# Substitutions in a minibinder against a Mesotoga acyl dehydratase

The binder covered a surface of the Mesotoga acyl dehydratase made largely of β-strands and their neighbouring loops, with an acidic stretch of helix at one edge. The starting design was a 66-residue minibinder that met this surface with two helices. All structures and changes in binding described here were computed, and none was measured in the laboratory.

Target sequence: MKFEDFFVGQSFSTRRKITAEMVDSFANLTGDRNPVHTDEEFARKSRFGRRIAHGMLSVGIISAILGNEFPGPGSIYMKQEVRFLKPIFLEEEVLITIEILEIKVEKKRLSVRTTVEKNNGEMAVDGEALLLFEGE

Starting binder sequence: NAEIRKRIRRLEGKIVQVKAQIAEARRELAEASEGDAERIRRTIGRLQRSLKGAREHIARLRAALQ

Each step made one or more substitutions in the best design so far and was compared with it.

## The acidic edge and the adjoining strands

In step 1, with R7→Y, L11→M and E38→Y in place, predicted binding was far weaker than for the starting design. Binder R7 had packed against target E4 and formed a salt bridge with target D5, whereas tyrosine lay against D5 and hydrogen-bonded to its backbone. Binder M11 kept the leucine's contact with target F7, and position 38 made no lasting contact. Losing the charge pair was a plausible cause, although it was not tested alone.

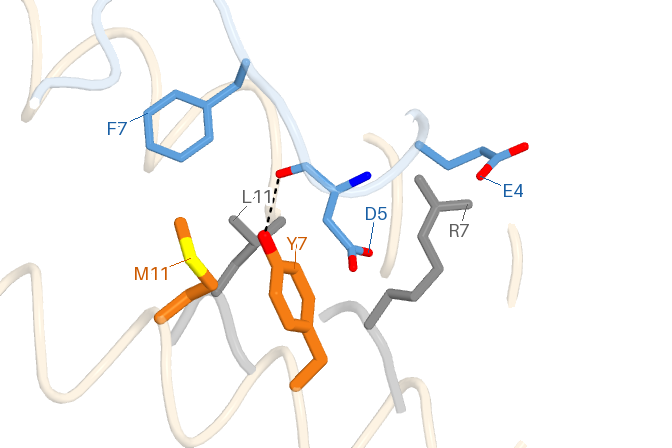
R7→Y and L11→M near target E4, D5 and F7, with old side chains in gray, new ones in orange and target residues in blue. Only one of the repeated predictions is pictured each time, with dashes for its possible hydrogen bonds; some don't hold up in repeat predictions, and the text doesn't count them.

Adding K14→V, R49→K and S50→D in step 2 was expected to make binding much weaker. The binder shifted: its D50 hydrogen-bonded to target S11 and S13, and its V14 reached target M1. However, binder positions 49 and 42 lost their salt bridges to target E99 and E117, and hydrogen bonds to the target backbone at E4 and G121 disappeared. The new contacts apparently did not make up for the old ones.

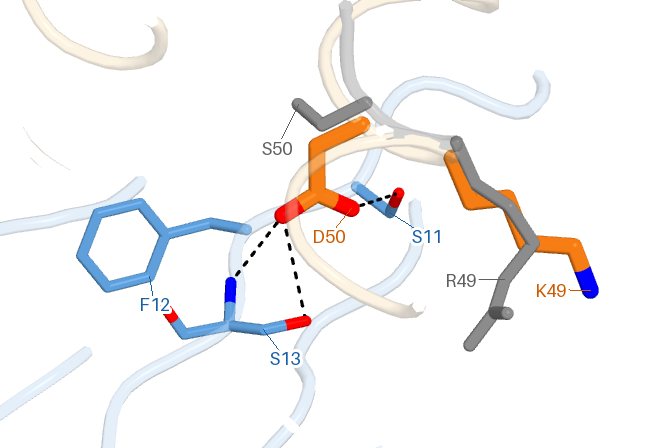
S50→D and R49→K with target S11, F12 and S13, the old binder laid onto the new pose.

With H57→A in step 3, the modelled association seemed to hold. The histidine had hydrogen-bonded to the backbone of target E4 and rested against target F7, while alanine only grazed F7. Those histidine contacts therefore appeared dispensable, but without a gain the starting design was retained.

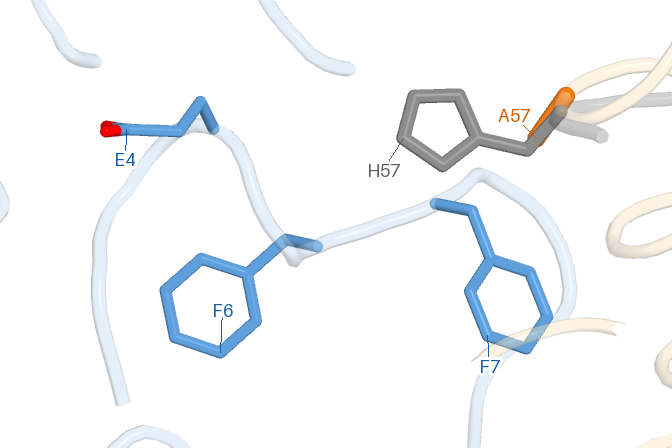
H57→A beside target E4, F6 and F7.

For the step 4 variant, carrying R10→K, R46→H and A54→G, predicted affinity declined sharply. Binder R46 had lain against target T97 and paired with target E117, binder A54 had touched target F7, and binder R10 had only brushed target D5. The variant could not be placed reliably on the target, so its contacts offered no explanation.

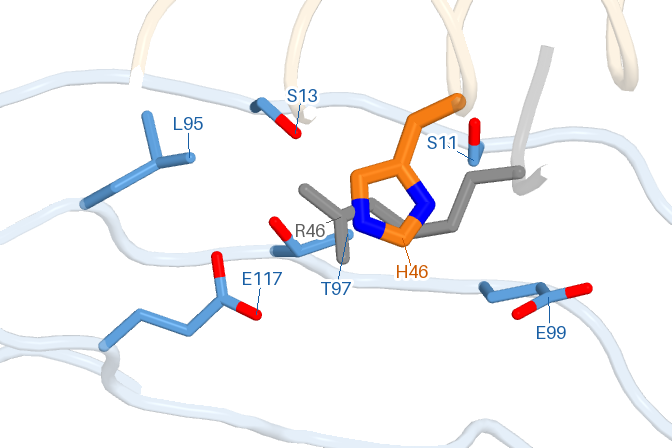
R46→H with target S11, S13, T97, E99 and E117.

## The loops flanking the strands

In step 5, the D36→M substitution seemed to help predicted binding. Aspartate had scarcely reached target N119, whereas methionine packed against this loop residue. Nearby, binder R39 gained a hydrogen bond to N119 and contacts with target L95 and E117. A longer, uncharged side chain probably fitted the loop better and may have freed R39 to engage the target. M36 was carried forward.

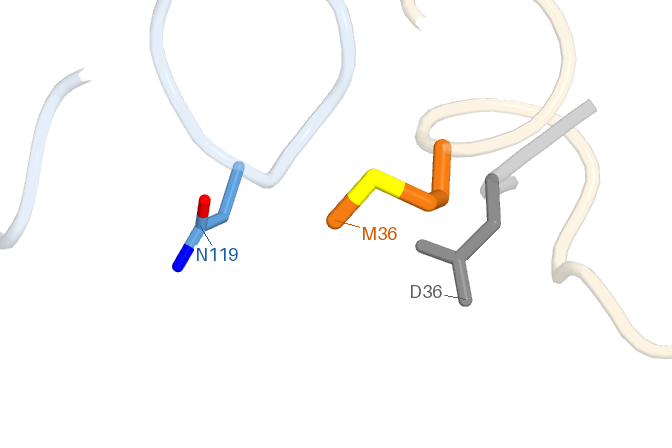
D36→M beside target N119.

With A54→L and H57→L in place in step 6, computed binding was weaker than for the best design so far. Both leucines contacted target F7, but binder L11 lost its own contact with that ring, and the hydrogen bond from position 57 to target E4 was gone. Since removing the histidine had been tolerated, crowding around F7 seemed the likelier cause.

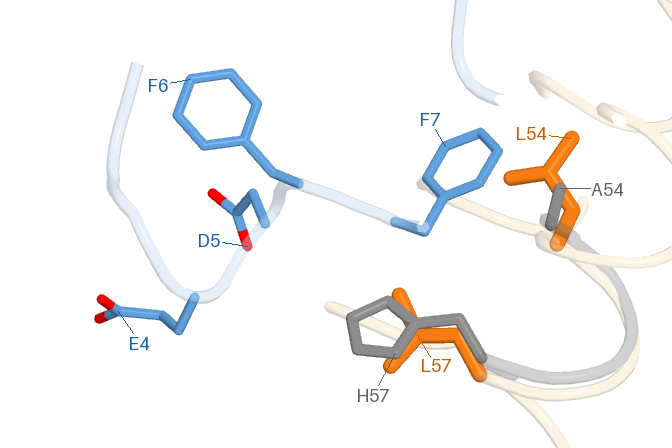
A54→L and H57→L near target E4, D5, F6 and F7.

Adding K6→R in step 7 made no appreciable difference to predicted binding. Neither side chain held a stable contact with the target, and the positive charge was conserved. The substitution was not kept.

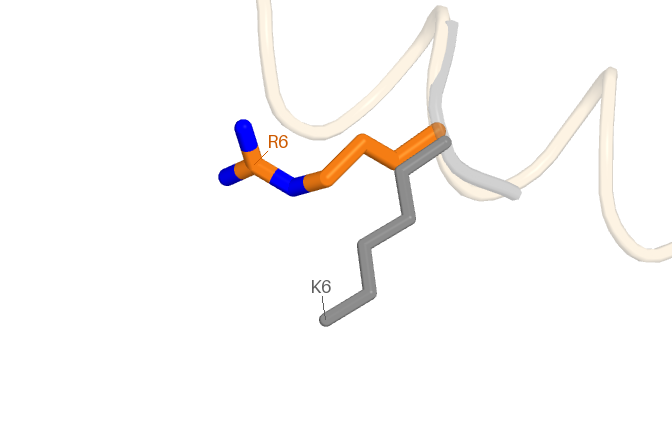
K6→R, with no target residue near enough to be drawn.

## The strand face and its borders

With R49→K alone in step 8, the modelled association appeared unchanged. Lysine preserved the salt bridge to target E99 and also packed against target G9 and E99. This suggested that the lysine alone did not account for the decline in step 2. The binder retained R49.

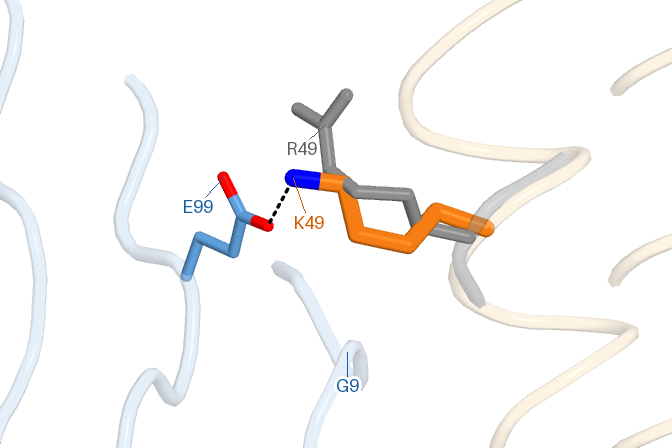
R49→K with target G9 and E99.

For the K6→R and S50→Q variant in step 9, predicted affinity held steady. Binder S50 had hydrogen-bonded to the backbone of target G9. Glutamine instead bonded to target S11 and lay along target F7, G9 and Q10, apparently an even exchange, while position 6 stayed out of contact. Neither substitution was adopted.

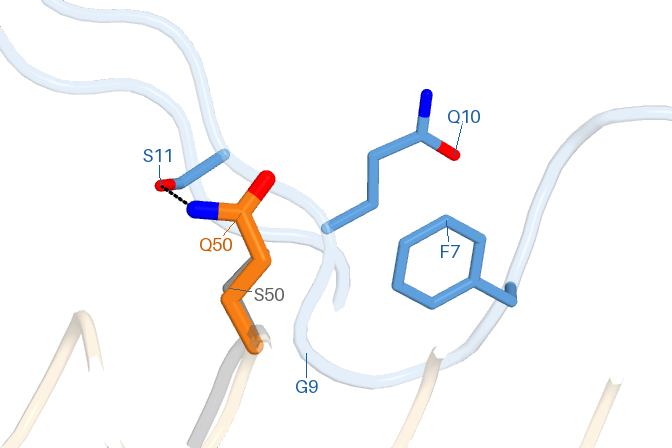
S50→Q with target F7, G9, Q10 and S11.

In step 10, the combination of R10→K, S33→N and R39→F seemed to hurt predicted binding severely. Binder R10 lost a salt bridge to target D5, and position 33 had no steady partner before or after. Binder R39 had packed against target L95, E117 and N119 and hydrogen-bonded to N119 and the E117 backbone. Phenylalanine, whose side chain cannot donate such bonds, met target R83 in a different binding pose. Loss of R39 was a plausible cause, though not an isolated one.

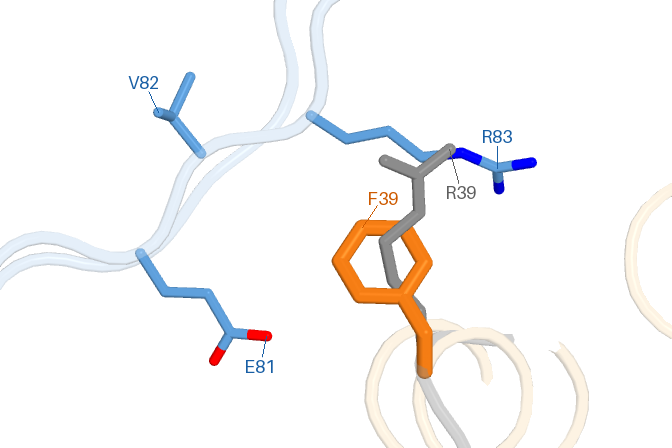
R39→F with target E81, V82 and R83, the old binder laid onto the new pose.

With R42→N in place in step 11, modelled binding was weaker than for the best design so far. Asparagine still hydrogen-bonded to the backbone of target G121, but a neutral hydrogen bond replaced the salt bridge to target E117, and contact with target M123 was lost. Binder S50 also lost its bond to target G9. The charge and reach of arginine probably both mattered here.

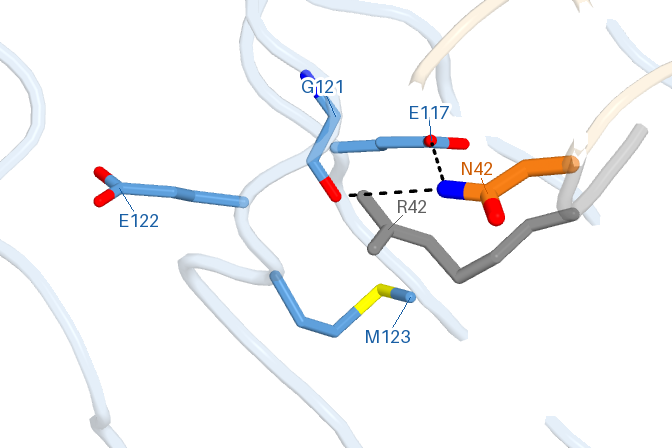
R42→N with target E117, G121, E122 and M123.

Introducing R46→Y in step 12 was expected to weaken binding greatly. In the best design so far, this arginine hydrogen-bonded to target S11 and S13 and lay across target S11 and T97. No dependable pose emerged for the variant, possibly because a rigid ring could not follow the strand surface as a flexible chain could.

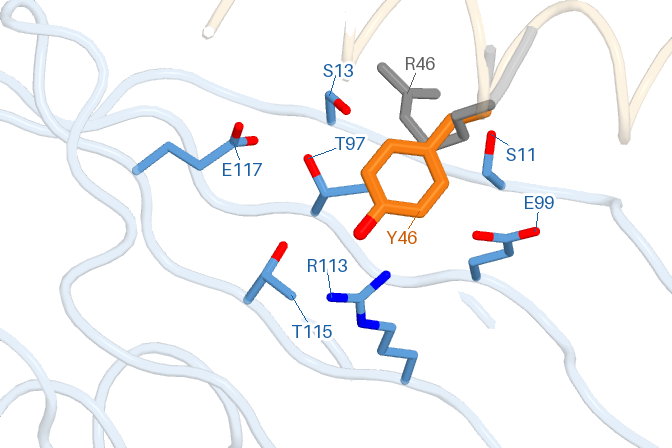
R46→Y with target S11, S13, T97, E99 and E117, the variant laid onto the earlier design's pose.

With R49→Y in step 13, the computed association seemed to hold. Tyrosine rested on target G9, giving up the salt bridge to target E99 but also removing a positive charge from beside target R113. These effects may have cancelled, and the substitution was not kept.

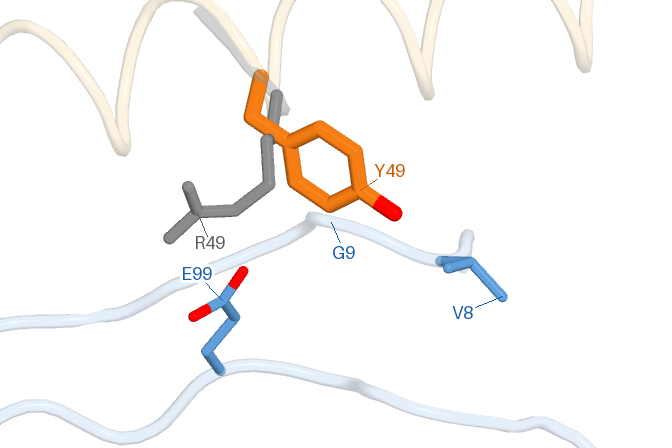
R49→Y with target V8, G9 and E99.

For the R49→K and A54→W variant in step 14, predicted affinity fell steeply. The binder could no longer be positioned with confidence. Because R49→K alone had been neutral in the same background, tryptophan was the likely cause, presumably being too large for the space alanine occupied against target F7.

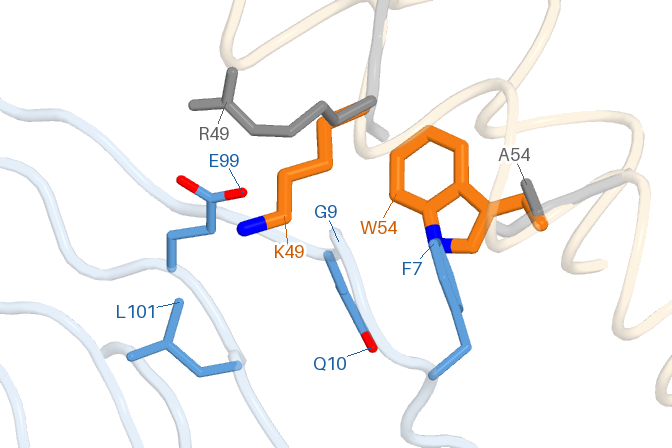
A54→W and R49→K with target F7, G9, Q10, E99 and L101, the variant laid onto the earlier design's pose.

In step 15, E38→L and R46→M together seemed to help predicted binding. Leucine packed against target G121, which glutamate had hardly reached. Methionine gave up the arginine's hydrogen bonds but lay across target S11, T97 and E99, consistent with a preference for a long, flexible chain there. The gain came despite loss of the salt bridge from binder R7 to target D5. Neither substitution could be credited alone, and both were carried forward.

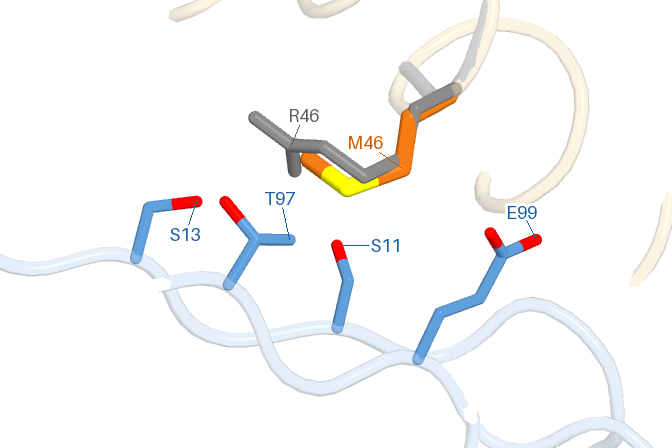
R46→M with target S11, S13, T97 and E99.

## The target segment from F7 to S11

With K14→V, G45→A and H57→A in place in step 16, predicted binding was stronger than for the best design so far. Valine kept the contact that lysine by then made with target F7, binder A57 gave up the bond to target E4, and binder A45 had no steady partner. Binder S50 gained a hydrogen bond to target S11. Replacing glycine with alanine may have steadied the second helix, but the contacts did not single out a cause. All three were carried forward.

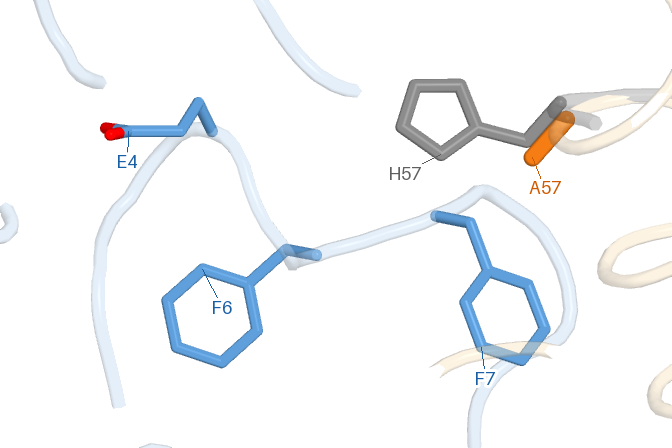
H57→A beside target E4, F6 and F7.

Adding S50→Q in step 17 was expected to make binding weaker. Glutamine made the same contacts as in step 9, but the serine it replaced now hydrogen-bonded to both target S11 and the G9 backbone. The exchange thus lost the G9 bond without supplying a new one, which may explain why a previously tolerated substitution carried a cost. S50 was retained.

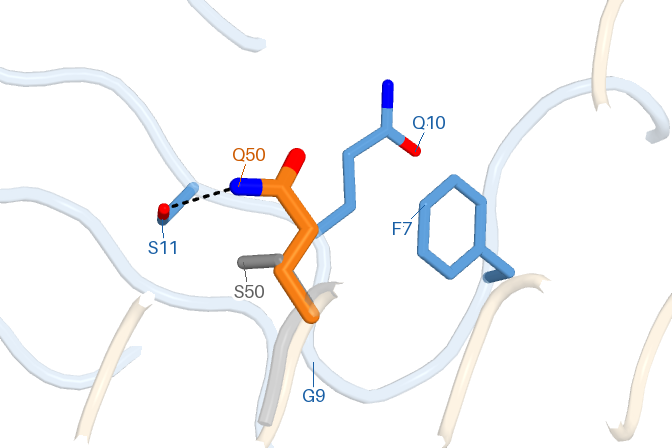
S50→Q with target F7, G9, Q10 and S11.

## The interface as a whole

The best design overall came from step 16 and carried K14→V, D36→M, E38→L, G45→A, R46→M and H57→A. It was predicted to bind far better than the starting design, and its interface was modelled with confidence.

Final binder sequence: NAEIRKRIRRLEGVIVQVKAQIAEARRELAEASEGMALRIRRTIAMLQRSLKGAREAIARLRAALQ

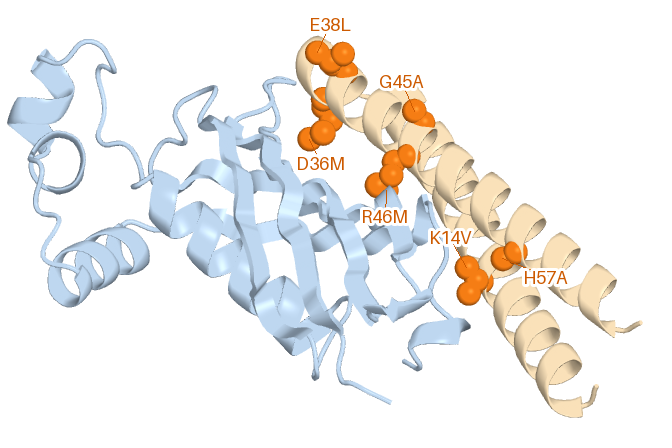
The final complex, with the target in pale blue, the binder in pale orange and side chains that differ from the start as orange spheres.

The predictions favoured a binder whose second helix spanned the strands and engaged the loops on either side. At the target loop containing N119 and G121, they favoured methionine at binder position 36 and, as part of a paired substitution, leucine at 38, both in place of acidic residues. Beside these, they favoured arginines at binder positions 39 and 42 for hydrogen bonds to the loop and contact with target E117. Over the strands, the preferred design had flexible methionine at 46 and a small hydrogen-bonding serine at 50. Around target F7 it used binder L11, V14 and a small A54, while binder R7 and R10 paired with target D5.

Binder positions 6, 49 and 57 tolerated the substitutions tried there singly. The predictions argued against tyrosine at 46, a short neutral residue at 42 and bulky side chains at 54. With less certainty, because other substitutions accompanied them, they also disfavoured aromatic replacements for binder R7 and R39, histidine at 46 and aspartate at 50.